A lysine on a helix, with glutamates close by on either side, was the landmark of this site. It belonged to an N-acetyltransferase domain-containing protein from Staphylococcus, and the binder facing it was an antibody Fv. Nothing here was measured in a lab: structures and outcomes alike were computed predictions.

This was the target: MFEIVKNKDMLSECFYIRREVFVKEQGVPLENELDSFEEESIHIIGYDKNHVPFACARFRPYNNAAKVERVAILKPYRKDGYGKTMMHAIERFAKDKGYNQLVLNAQVQAQGFYEKLGYIQTGPVFIEENIDHIKMYKNI

And this was the starting antibody, numbered sequentially along each chain: VH: QVQLQQSGGGLVQPGGSMKIFCAASGFDFLLLQVDWVRQSPEKGLEWVAEITAAVAGGETYYAESVKGRFTITRDDSKSRMSLQMNSLRAEDTGIYYCSGQTLRGVYWGQGTTVTVSS VL: DIQLTQTPLSLPVSLGDQASISCRSSQSILELYLLFGIHWYLQKPGQSPKLLIYKVSERASGVPDRFSGSGSGTDFTLKISSVEAEDLGVYFCSQNVRHLTFGGGTKLEIK

Folding the sequences together gives this model.
Amino acid sequence: MFEIVKNKDMLSECFYIRREVFVKEQGVPLENELDSFEEESIHIIGYDKNHVPFACARFRPYNNAAKVERVAILKPYRKDGYGKTMMHAIERFAKDKGYNQLVLNAQVQAQGFYEKLGYIQTGPVFIEENIDHIKMYKNI
Amino acid sequence: QVQLQQSGGGLVQPGGSMKIFCAASGFDFLLLQVDWVRQSPEKGLEWVAEITAAVAGGETYYAESVKGRFTITRDDSKSRMSLQMNSLRAEDTGIYYCSGQTLRGVYWGQGTTVTVSS
Amino acid sequence: DIQLTQTPLSLPVSLGDQASISCRSSQSILELYLLFGIHWYLQKPGQSPKLLIYKVSERASGVPDRFSGSGSGTDFTLKISSVEAEDLGVYFCSQNVRHLTFGGGTKLEIK
């Protein structure tokens, strides 16, 4: 089940997941993982059937779109279609907030996943945190 | 309440091996990240190794000073983790603590002394 | 690894004094990290470290309100508003945003 974060405990669960995925697994430097956009972002958390937090993301205003960032799923949960379910939940939440477009910077190895969900490449590959990325968008 | 009970330790000669244990109760061990932290007069508190919660993949990480010599494992059926220490050196001497981490706090075992001396 | 530097190494006080202990990290820890970040411990002789403050400013259960934590960026502080005898010991800061690292400790002792 995917929910909008409503309190400090839920937000701390998002940061736990991001720490495990981005800092520990991917090696993102600490100063680059958290930023000033945390407060203006709507955070999303996913719980499994036992209420274990396993996935998170955030979105924030970006021009006339919502920018989706910090999409993370704990390693044991990276099968079974949870990524698709989460992106659909984010699209629904952003639409309910009045957004008609999502934008994101996908890691290049995830480009195919987002394309199957209807996201379209816009622009060239670029490097962020020593990882190749590509900008993508979807009208919702 | 999370409680961490340690066992093992003692005197060992340089180049020797030892295994120490940490048993957890009062919390779902599958959700618990557990670390080994050692303390010596020279270096104070020093992180040694980590094993992530089972729900996070049970991944292991080691301080550079022990990598290749120490192995952390978890036995989820016994709610227990262990640290296998091989090729021990005098500088590995210290009090070894296991530490369990939750979102509401950190819990520590009582400590066990490992002495590496001729 | 994130290095933590504590000052002072020794802090002699009289009972009732205010005490202040500094922890500086080698990397910035954003203030929004209040849920993960700098923790403070007190260790008495023969005992394991006891958590006082977690996530920069949150008091652990049972910790008196004379203890407070603050800070942002690379600079973090533990304050004791009125030192009591039970507060004597060695204080450590630590971070848990990456693999645990610890400051070198500050001994709070009677002058």

Our lysine, target K24, met heavy Q33, E50 and Y61, while the light chain lay across target Y16, R19, V23, L30 and L34. Each mutant was built on the best design so far, the incumbent, and compared with it.

Let's begin with heavy Q33K + light R98L. The glutamine had hydrogen-bonded to target K24, and the arginine, in CDR-L3, had rested against target V23. Predicted binding was essentially unchanged, so the incumbent stayed. The new lysine only grazed K24, the leucine settled on target L30, and light Y33 lost its packing. A loss and a gain may have cancelled.

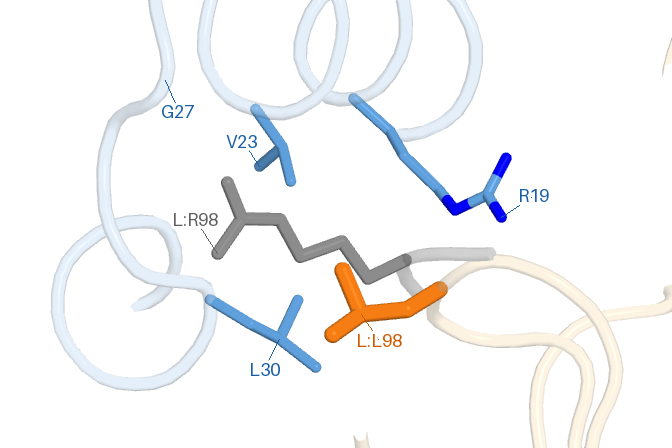
Light R98L near target R19, V23, G27 and L30, with the old side chain gray, the new one orange and the target blue. Throughout, dashed lines are the polar contacts of just the one model drawn; the text follows the consensus of the predictions, so the two can differ.

In heavy A56S + light S28A, the alanine had sat against target E20 and the serine had brushed target L30. This mutant ranked lower. It could not be placed reliably on the target, leaving no new contacts to explain why.

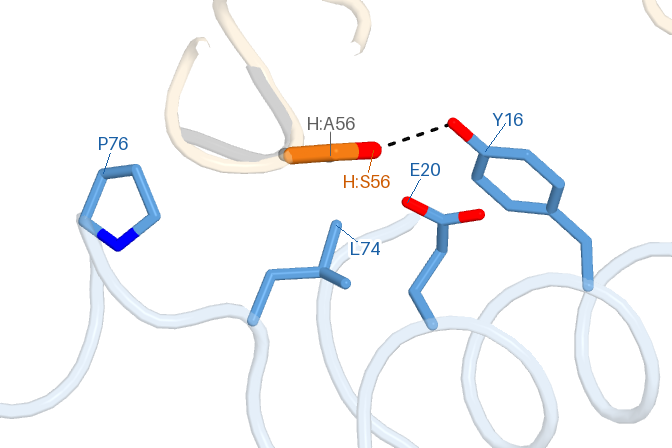
Heavy A56S with target Y16, E20, L74 and P76.

Heavy Q33I + light L30R replaced that same hydrogen-bonding glutamine, along with a leucine that had leaned on target L34. The pair was predicted to be harmful, and its pose was uncertain. Isoleucine cannot make the side-chain hydrogen bond, and arginine brought charge to a greasy contact; either could have been responsible.

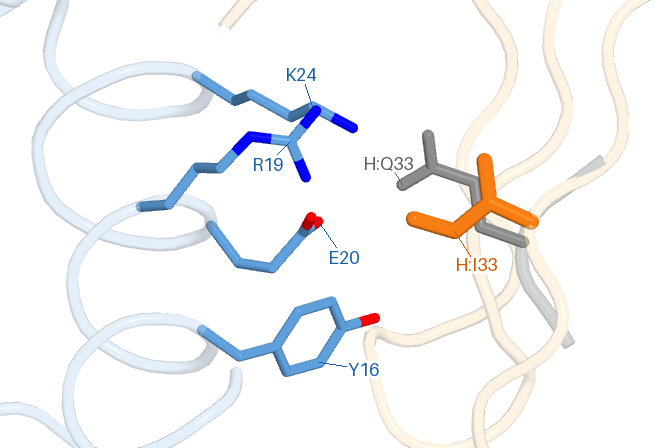
Heavy Q33I with target Y16, R19, E20 and K24.

Next came heavy G57E + light L32P, where the glycine had just reached target P76 and the leucine had lain against target E38. Predicted binding was reduced, with no dependable pose. Both losing a glycine and gaining a proline restrict the backbone, so either loop may have been distorted.

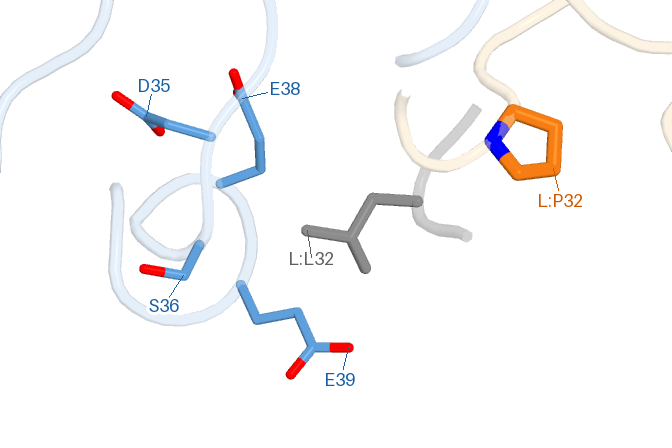
Light L32P, laid onto the earlier pose, with target D35, S36, E38 and E39.

What about heavy E50D + light S28L? The glutamate had formed a salt bridge with target K24, close to the like charge of target E20, and the serine had skimmed target L30. The modelled interface deteriorated, and no clear arrangement emerged. Perhaps the shorter aspartate fell short of the lysine, although light S28 changed too.

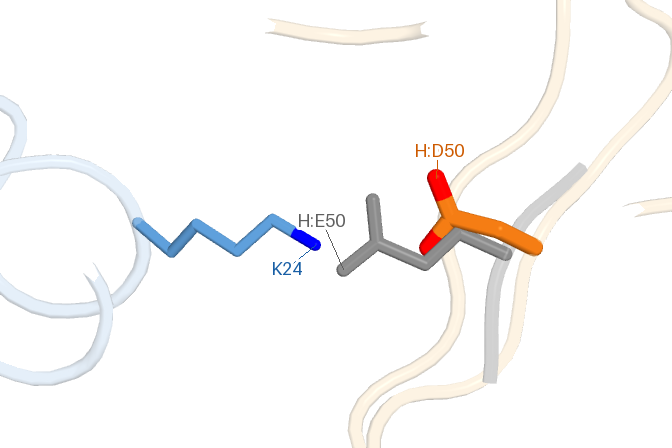
Heavy E50D beside target K24.

Heavy T52H altered a single CDR-H2 residue that had lightly touched target E20 and K24. It was expected to reduce affinity. Without a trustworthy pose, we can only suspect that the ring crowded the space around K24.

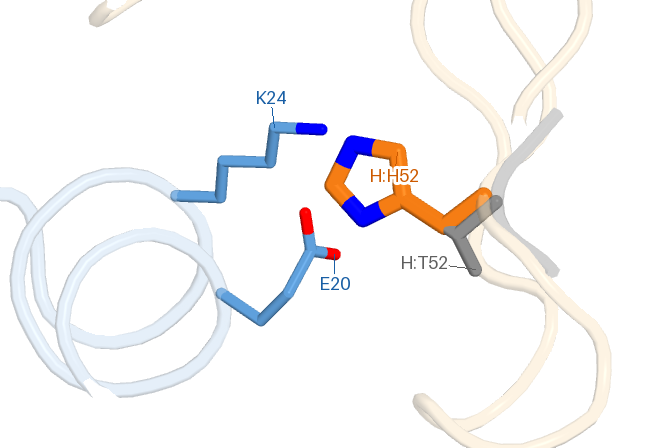
Heavy T52H, laid onto the earlier pose, with target E20 and K24.

Heavy G57D + light L32S returned to the glycine near target P76 and the leucine on target E38. It ranked below the incumbent, its placement unresolved. Losing the glycine may have mattered, but so may losing the leucine's packing.

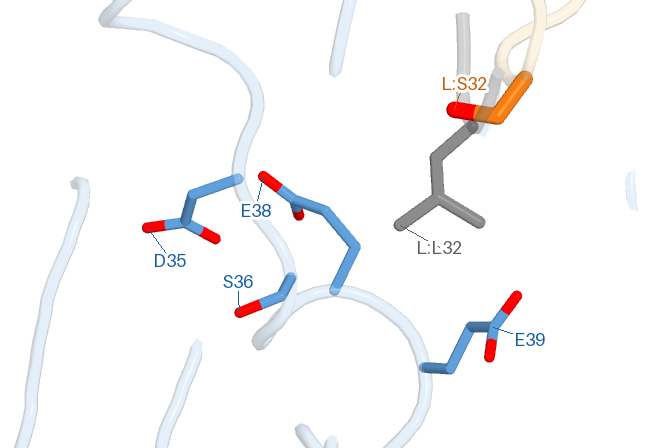
Light L32S with target D35, S36, E38 and E39.

Over in CDR-H3, heavy L103I changed a leucine in faint contact with target E13 and Y16. Even this conservative mutation was predicted to be harmful, and it gave no convincing pose. Because the two residues are isomers, shape was the likely cause: isoleucine branches nearer the backbone.

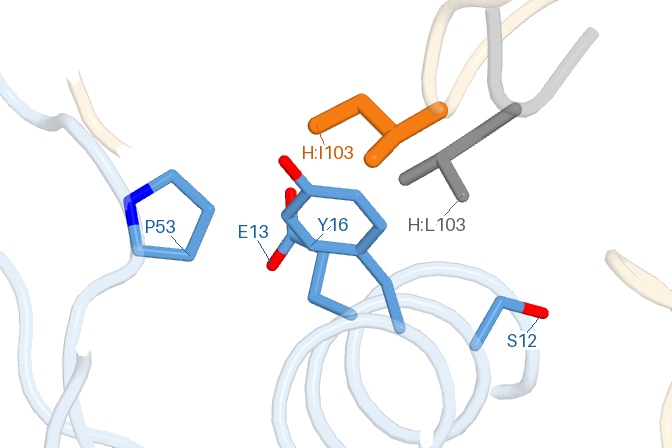
Heavy L103I with target S12, E13, Y16 and P53.

Light I29T + light L32N made two CDR-L1 residues polar, one that had grazed target L30 and one that had met target E38. The pair was predicted to be harmless, but was not kept. The threonine now brushed target E31 and the asparagine lay on target L34. Light F36 left target Y16 and R19, while light K55 gained a salt bridge to target D9, so the light chain apparently traded one set of contacts for another.

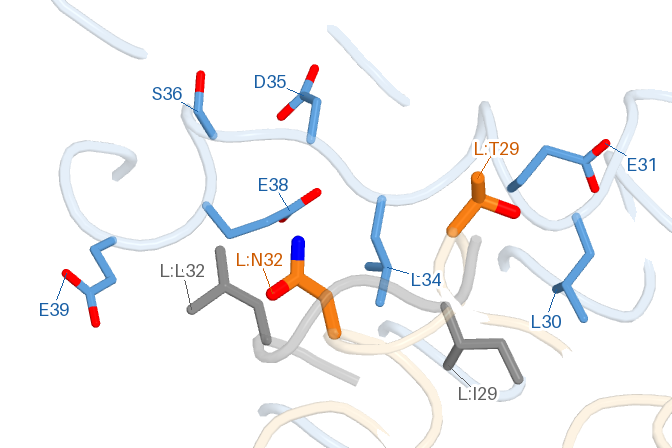
Light I29T + light L32N with target L30, E31, L34 and E38 among their neighbours.

Now take light Y33D + light R98I. The tyrosine had covered target L30 and L34, and the arginine, you'll recall, had rested on target V23. Predicted binding was greatly improved, and this mutant became the incumbent. The aspartate found no lasting partner, whereas the isoleucine kept the contact with V23. A compact hydrophobic residue plausibly suited valine better than a long, charged one did, though neither mutation was tested alone.

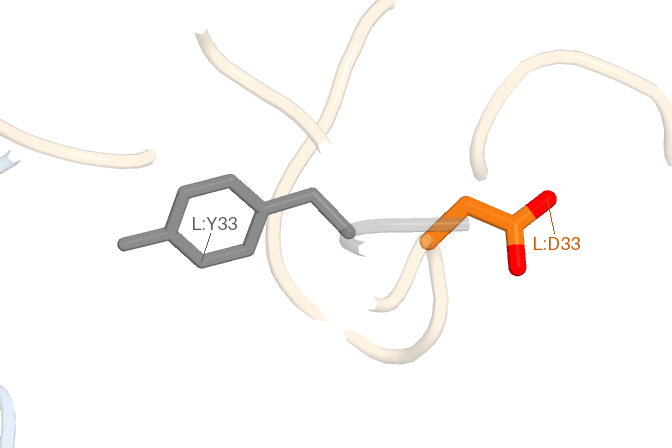
Light Y33D, with the old binder laid onto the new pose and no target residue close enough to draw.

On that background came light S28G + light L32I. Here the serine had no regular contact, and the leucine sat against target F15. The ranking hardly moved, and the incumbent stayed. Isoleucine reached both target F15 and L34, suggesting that one hydrophobic side chain served about as well as the other.

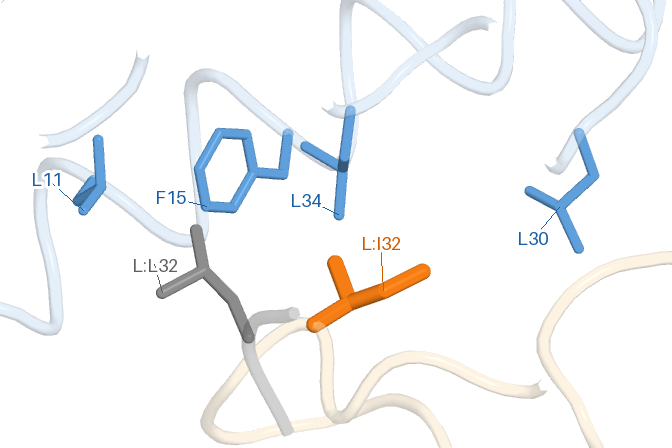
Light L32I with target L11, F15, L30 and L34.

Heavy G57L + light L35R replaced the glycine beside target P76 and a leucine that skimmed target S12 and Y16. The modelled interface deteriorated sharply, leaving no credible pose. Bulk at the glycine position, charge at the leucine position, or both could account for that.

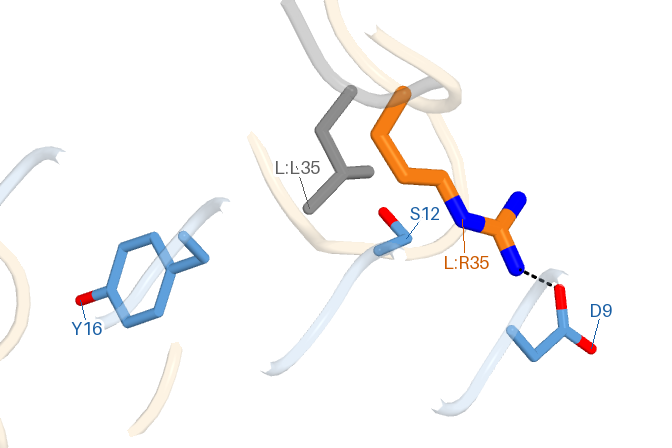
Light L35R with target D9, S12 and Y16.

Heavy L31E, in CDR-H1, changed a leucine that only just touched target V52. It was expected to enhance affinity, and it was carried forward. The glutamate fitted more closely against V52, and light L34 gained a backbone hydrogen bond to target S12. No new salt bridge appeared; possibly the glutamate's carbon stem did the packing while its charged tip stayed in water.

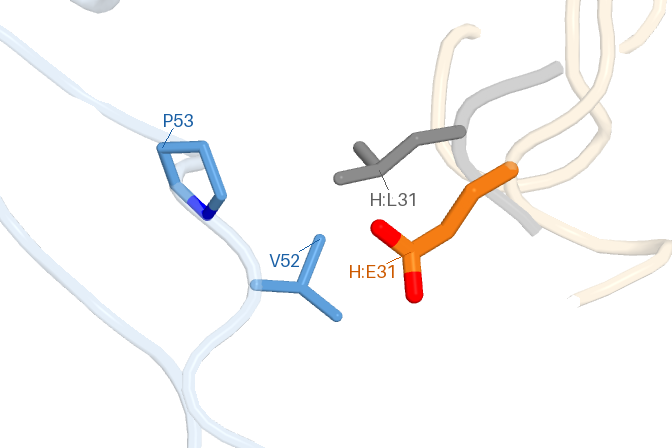
Heavy L31E with target V52 and P53.

Heavy V55T + light D33Y changed a valine lying on target V52 and restored tyrosine where the aspartate had been grazing target S12. This mutant ranked higher and took over. Threonine, similar in shape to valine, kept the V52 contact, and the tyrosine lay against target L34. Light N96 gained a backbone hydrogen bond to target R19, while light L34 lost its bond to target S12. Renewed aromatic packing may have helped, but the two mutations were not separated.

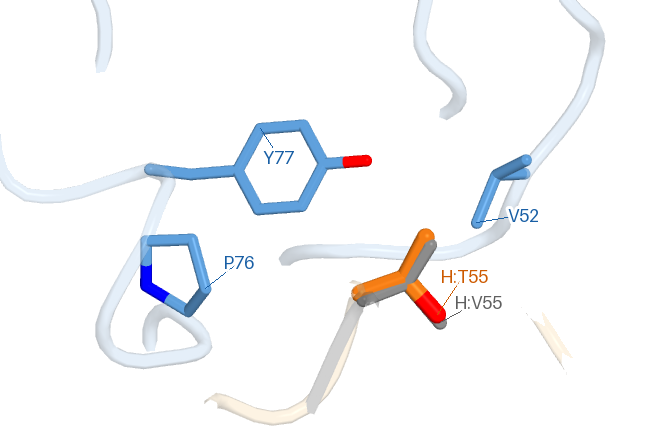
Heavy V55T with target V52, P76 and Y77.

That was the best design overall, ranking far above the start with the net mutations heavy L31E + heavy V55T + light R98I: VH: QVQLQQSGGGLVQPGGSMKIFCAASGFDFLELQVDWVRQSPEKGLEWVAEITAATAGGETYYAESVKGRFTITRDDSKSRMSLQMNSLRAEDTGIYYCSGQTLRGVYWGQGTTVTVSS VL: DIQLTQTPLSLPVSLGDQASISCRSSQSILELYLLFGIHWYLQKPGQSPKLLIYKVSERASGVPDRFSGSGSGTDFTLKISSVEAEDLGVYFCSQNVIHLTFGGGTKLEIK

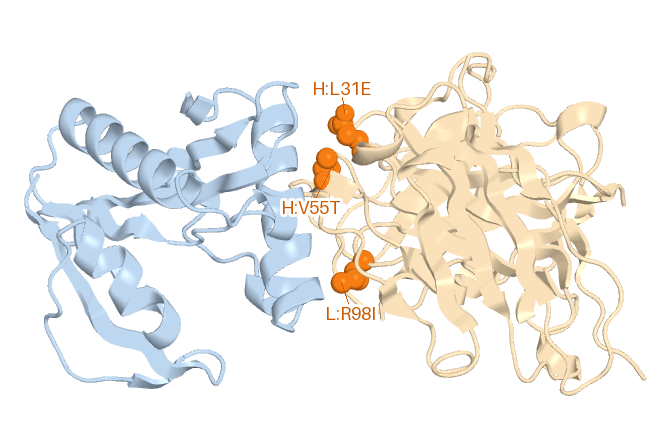
The final complex, with the target pale blue, the binder pale orange and side chains that differ from the start as orange spheres.

So what did this target want? The predictions favored a binder that surrounded target K24 with a hydrogen bond from heavy Q33, a salt bridge from heavy E50 and the ring of heavy Y61, while heavy E59 paired with target K75. They favored hydrophobic light I98 against target V23 and K24. Its value was an inference, supported by the gain surviving the return of light Y33; leucine there, paired with heavy Q33K, brought no gain.

The favored design also laid CDR-L1 leucines and aromatics over target F15, Y16 and L34, made backbone hydrogen bonds from CDR-L3 to target R19, and met target V52 with polar residues that could still pack, heavy E31 and T55.

As for what to avoid, the predictions disfavored histidine at heavy 52 and isoleucine at heavy 103. Less certainly, since those mutations came in pairs, they argued against replacing heavy G57, shortening heavy E50, or putting arginine in place of light L30 or L35.